The binder covers a surface of the timothy grass pollen allergen Phl p 11 where strands, loops and a helical segment present a mix of aromatic and charged side chains. All complexes here are computer models, and the binding outcomes are predicted from them rather than measured.

Target sequence: DKGPGFVVTGRVYCDPCRAGFETNVSHNVQGATVAVDCRPFNGGESKLKAEATTDGLGWYKIEIDQDHQEEICEVVLAKSPDTTCSEIEEFRDRARVPLTSNNGIKQQGIRYANPIAFFRKEPLKECGGILQAYDLRDAPETP

Starting 88-residue minibinder: MSEEEKEEERFKQEVSQEIEEMRNALNGLKEAENDPLLAPLYIFALEILRELELDIKYVKLKSKLREWIKKKLKRLKAIIEILKKYLQ

A model of the two together, with the target as the first chain:
């Protein structure tokens, strides 16, 4: 039962504009619950389920003590402590994390997962202007 | 070798080439990290690229995963075009 040992770390934030990426009005979510889930590609039962909660800066750490070859491992959102920012959207609800030493990655121990996010059901009022800044500069034929 | 294995290898080669092209494009757009508006979008692009690299490396490329990879590639390409318009 003793394997190479991994520490999975990452961050959870609130996406109040439903942008799909972190913006200047996003904030870290303390007390969010996340889980690590590993399974064969075509489904089937999870072979690993570990949970953690995020700290005051939105970071979590989950210790994994087994090598999970030929499995898809992800950190998945489980529960938001903030009822105003608790929606889960498929694109940003999970992040891939390699939990195997047989993958060409030389760094041992620490496995970083991309940030994942809860969404507000109702975007903040300033979100229109924030998102439009990208759209306005993204219209090449607009003078 | 089976037809599925041939298709999987062809897909891997095609995606690997696209990933390399996207990586090179993002390296040329590194100034985006210094722009308060563009930095979040640039960081998001790097996150997508990282997931693509993990997808192609570690998992058998069944049809469902291929769809996810194609969606990530499309999104990454769109983001890169936005960054180019702002910086170039």

Residues belong to the binder unless marked as the target's.

## Step 1: R50N/Y58Q

Problem: What do two amides, R50N/Y58Q, do in helix 2?

Solution: Predicted affinity is about the same, so the start remains the running best. N50 loses arginine's hydrogen bonds to target Y112 and N114, while Q58 leaves target P98, N103 and I105 for F41. New contacts may offset the losses.

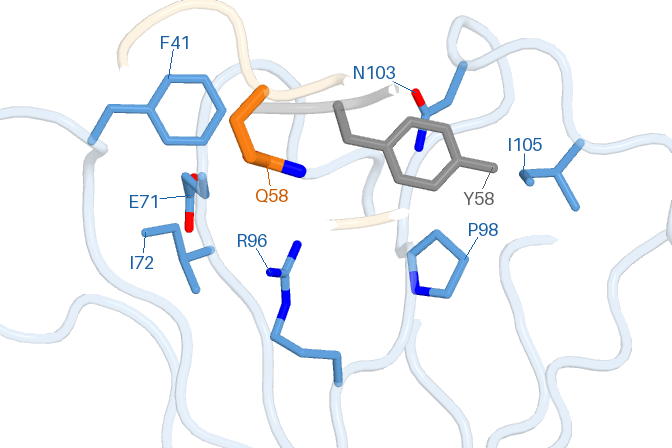
Y58Q near target F41, P98 and N103, with the old side chain gray, the new one orange and target residues blue. In every panel, a dashed line is a polar contact in that particular model; the discussion ignores those that don't recur across predictions.

## Step 2: Y86K

Problem: How does Y86K, near the end of helix 3, fare?

Solution: The modelled interface improves, and the mutation is kept. Tyrosine only grazes target A133 and Y134, whereas the flexible lysine donates a hydrogen bond to the backbone of target A133, a plausible source of the gain.

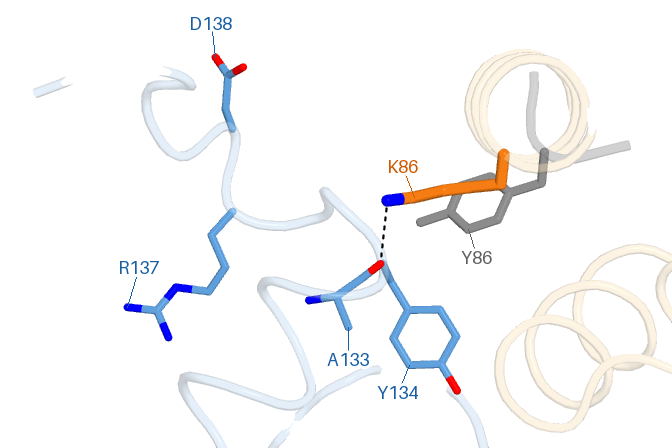
Y86K beside target A133 and Y134.

## Step 3: D55Y

Problem: What happens when D55Y replaces a helix 2 acid with a ring?

Solution: It is expected to reduce affinity sharply and is dropped. Y55 lies against target V97 and P98, but the salt bridge to target R96 disappears and the binder shifts. Packing apparently cannot replace that charge pair.

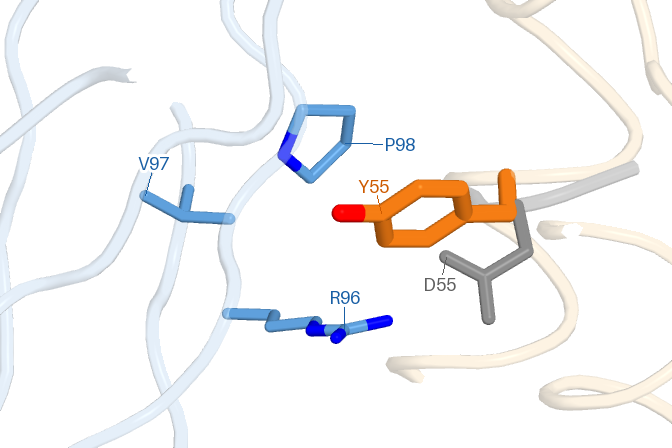
D55Y beside target R96, V97 and P98, with the old binder overlaid on the new pose.

## Step 4: W68T/R75M

Problem: How does helix 3 respond to W68T/R75M?

Solution: The modelled interface deteriorates slightly, so neither is kept. The small threonine loses tryptophan's contact with target R96, while methionine, like arginine, rests on target F91. A new salt bridge from K64 to target E90 may soften the loss.

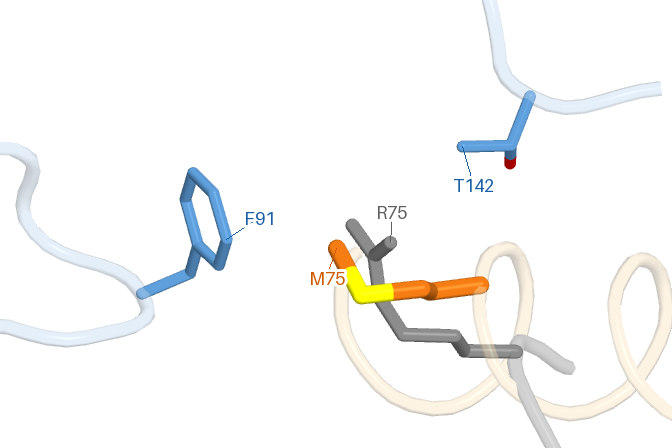
R75M beside target F91 and T142.

## Step 5: D55W/W68Q

Problem: What follows from D55W/W68Q, in helices 2 and 3?

Solution: Predicted binding falls steeply, and the pair is discarded. Both original residues engage target R96, so losing its acidic and aromatic partners may be responsible, but the binder cannot be placed reliably enough to tell.

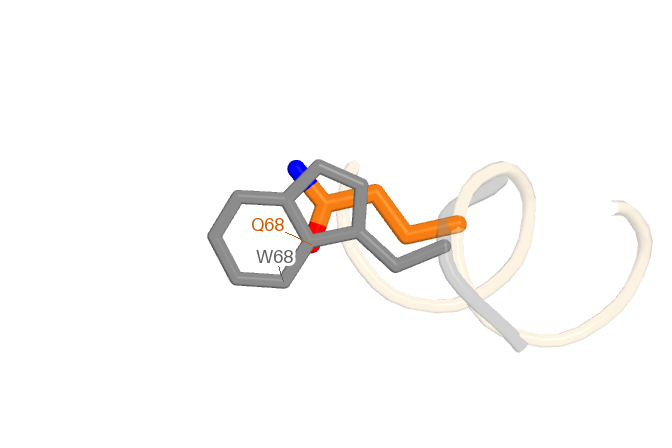
W68Q, with the old binder overlaid on the new pose.

## Step 6: V59F/L65E

Problem: What does V59F/L65E do, in a loop and the following helix 3?

Solution: It is expected to enhance affinity and joins the running best. Where valine has no stable contact, the larger F59 reaches target F41, I72 and R96. Where leucine merely brushes target R96, E65 forms salt bridges with target R39 and R96. Either gain could outweigh E47's lost bridge to target R92.

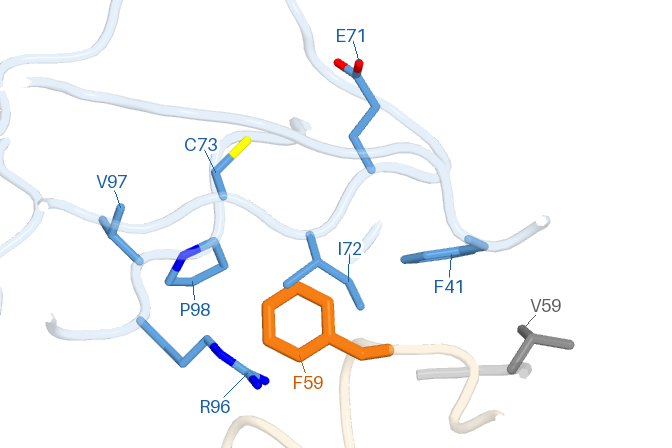
V59F among target F41, I72 and R96, with the old binder overlaid on the new pose.

## Step 7: L41N/K62W

Problem: How does L41N/K62W, in helix 2 and the next loop, fare?

Solution: It is predicted to diminish binding greatly and is set aside. In the running best, L41 nestles against target F21 and Y134, and K62 hydrogen-bonds to target N42's backbone. Polar asparagine probably suits those rings poorly, though the variant's placement is uncertain.

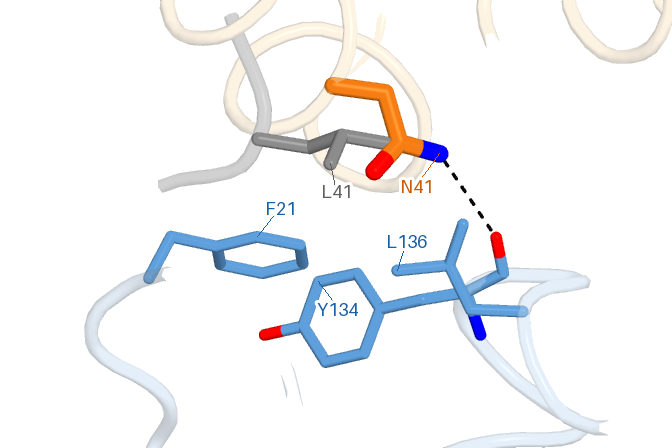
L41N near target F21, Y134 and L136.

## Step 8: Y58N

Problem: What does Y58N alone do in helix 2?

Solution: Expected affinity holds steady, and tyrosine stays. N58 trades packing with target P98 and N103 for target F41 and I72, plus a hydrogen bond to target R96. F59 and E65 both lose target I72, perhaps cancelling any benefit.

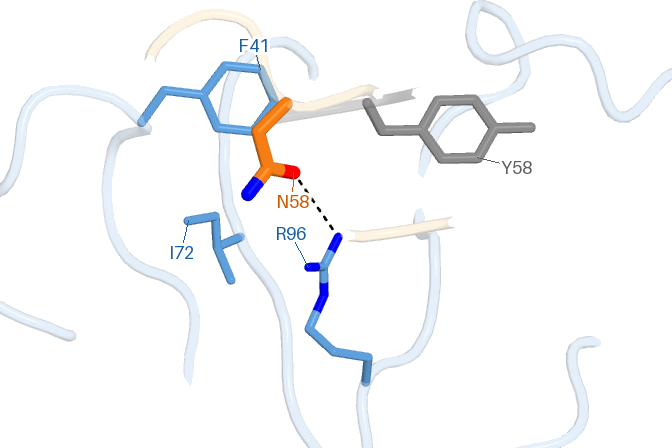
Y58N near target F41, I72 and R96, with the old binder overlaid on the new pose.

## Step 9: K57S/R75W

Problem: What comes of K57S/R75W, in helices 2 and 3?

Solution: The modelled interface probably deteriorates, so the running best stands. Neither residue at 57 holds a target contact. Bulky W75 settles against target G20, F91 and P140, but the binder moves, and L54 and F59 each lose a packing partner.

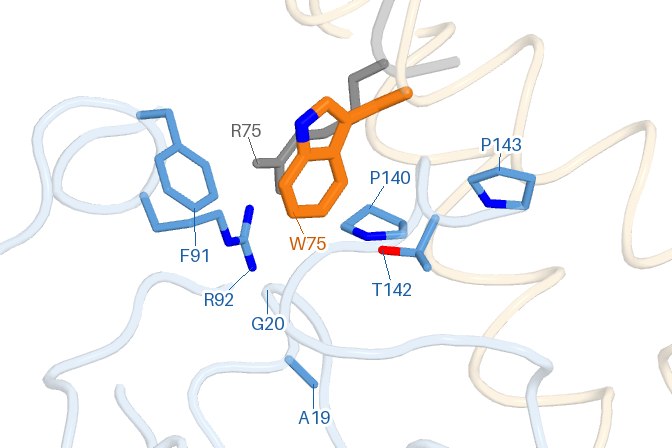
R75W near target G20, F91 and P140.

## Step 10: F44Y/R75K

Problem: Do the conservative mutations F44Y/R75K, in helices 2 and 3, matter?

Solution: Together they are predicted to boost binding, and both carry forward. Y44 preserves the ring's packing with target G20, F21 and R92. K75 lies against target F91, where arginine has only glancing contacts nearby, and E47 regains its bridge to target R92. Neither mutation can be credited alone.

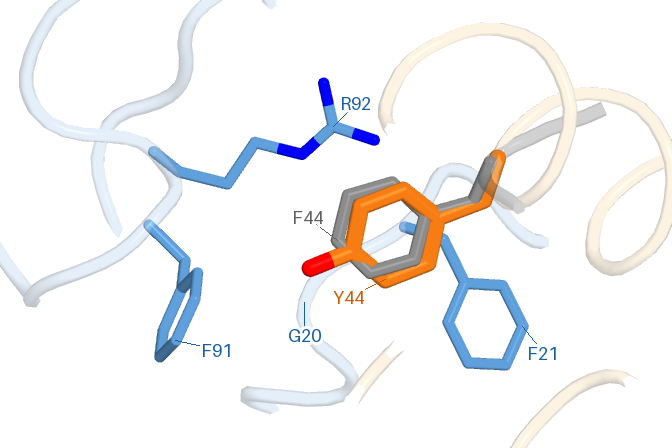
F44Y among target G20, F21, F91 and R92.

## Step 11: R50N/E51D

Problem: What if R50N/E51D shortens two neighbours in helix 2?

Solution: A large drop in affinity is expected, and the pair is dropped. N50 loses hydrogen bonds to target Y112 and N114, and D51 loses the bond to target R96's backbone. Since aspartate keeps the charge and R50N is tolerated in step 1, reach at 51 may matter, although the backgrounds differ.

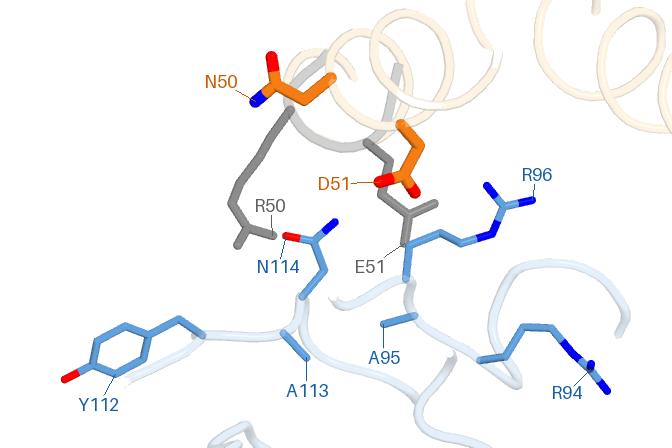
R50N/E51D near target R96, Y112 and N114.

## Step 12: P40F/K86V

Problem: How does the hydrophobic pair P40F/K86V, in helices 2 and 3, fare?

Solution: The modelled interface deteriorates severely, and neither is retained. Valine cannot make lysine's hydrogen bond to target A133, and replacing proline, which skims target F21 and E22, might disturb helix 2. Without a dependable pose, the cause stays open.

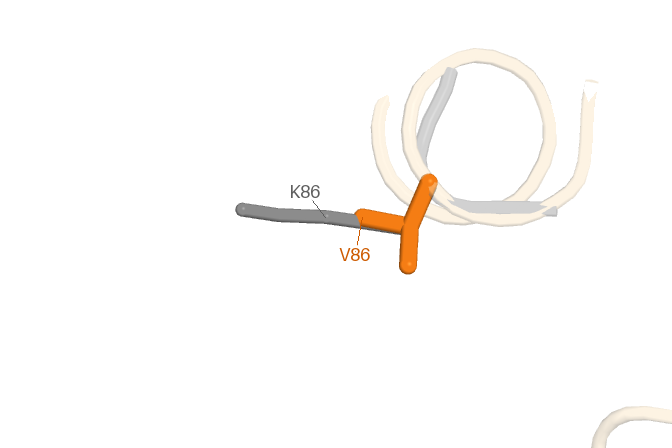
K86V, with the old binder overlaid on the new pose.

## Step 13: W68T/K75R

Problem: What does W68T/K75R do in helix 3?

Solution: It is predicted to diminish binding and is not adopted. T68 largely loses tryptophan's packing with target E90 and F91, while R75 leaves target F91 for A19 and P143. Uncovering that target ring may explain the decline.

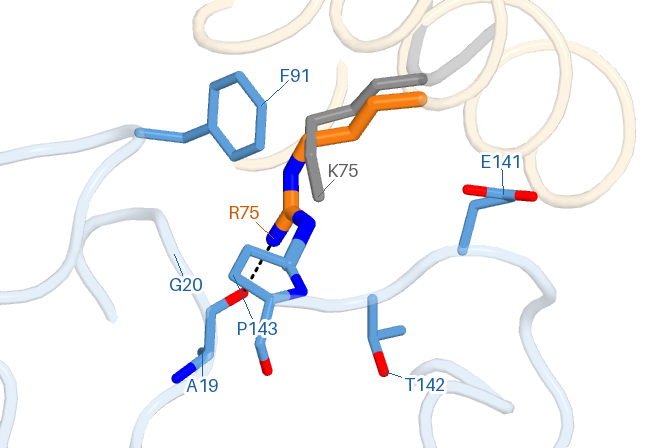
K75R near target A19, F91 and P143.

## Step 14: L37E/E47T

Problem: What results from L37E/E47T, in a loop and helix 2?

Solution: This is expected to reduce affinity drastically, leaving the running best unchanged. No trustworthy pose emerges. Plausibly, glutamate suits leucine's place against target A133 and Y134 poorly, and threonine cannot replace E47's salt bridge to target R92.

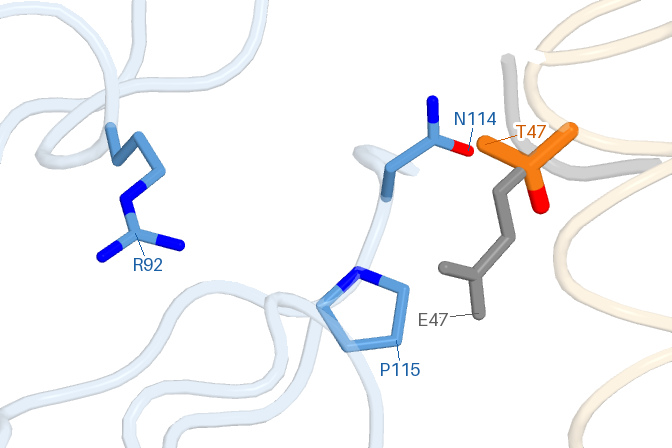
E47T near target R92, N114 and P115.

## What the target favors

The overall best carries F44Y/V59F/L65E/R75K/Y86K, with a confidently modelled interface and far better predicted binding than the start.

Final sequence: MSEEEKEEERFKQEVSQEIEEMRNALNGLKEAENDPLLAPLYIYALEILRELELDIKYFKLKSKEREWIKKKLKKLKAIIEILKKKLQ

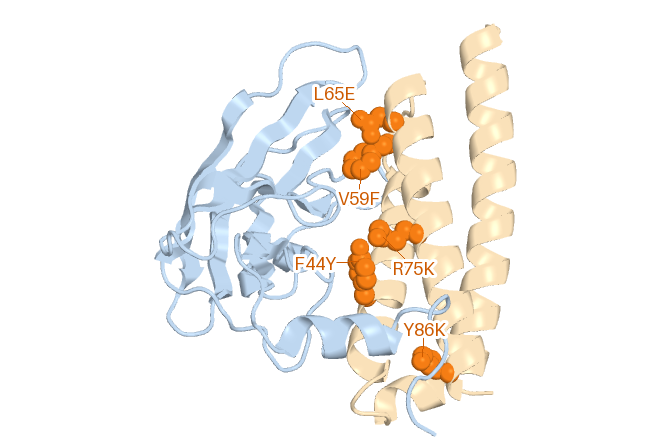
The final complex, target pale blue and binder pale orange, with mutated side chains as orange spheres.

The predictions favor acids facing the target's arginines: E47 at target R92, D55 at target R96, and E65 between target R39 and R96. They also favor side chains long enough to reach backbone, as E51 does at target R96 and K86 at target A133.

Around these, the preferred design places leucines 37 and 41 against target Y134, aromatic Y44 against target F21, F59 against target F41 and I72, and W68 and K75 on target F91. Position 58 appears tolerant. Though much of the evidence comes from paired mutations, the models argue against rings at 55, polar replacements for those leucines, and shorter side chains at 47, 51 or 68.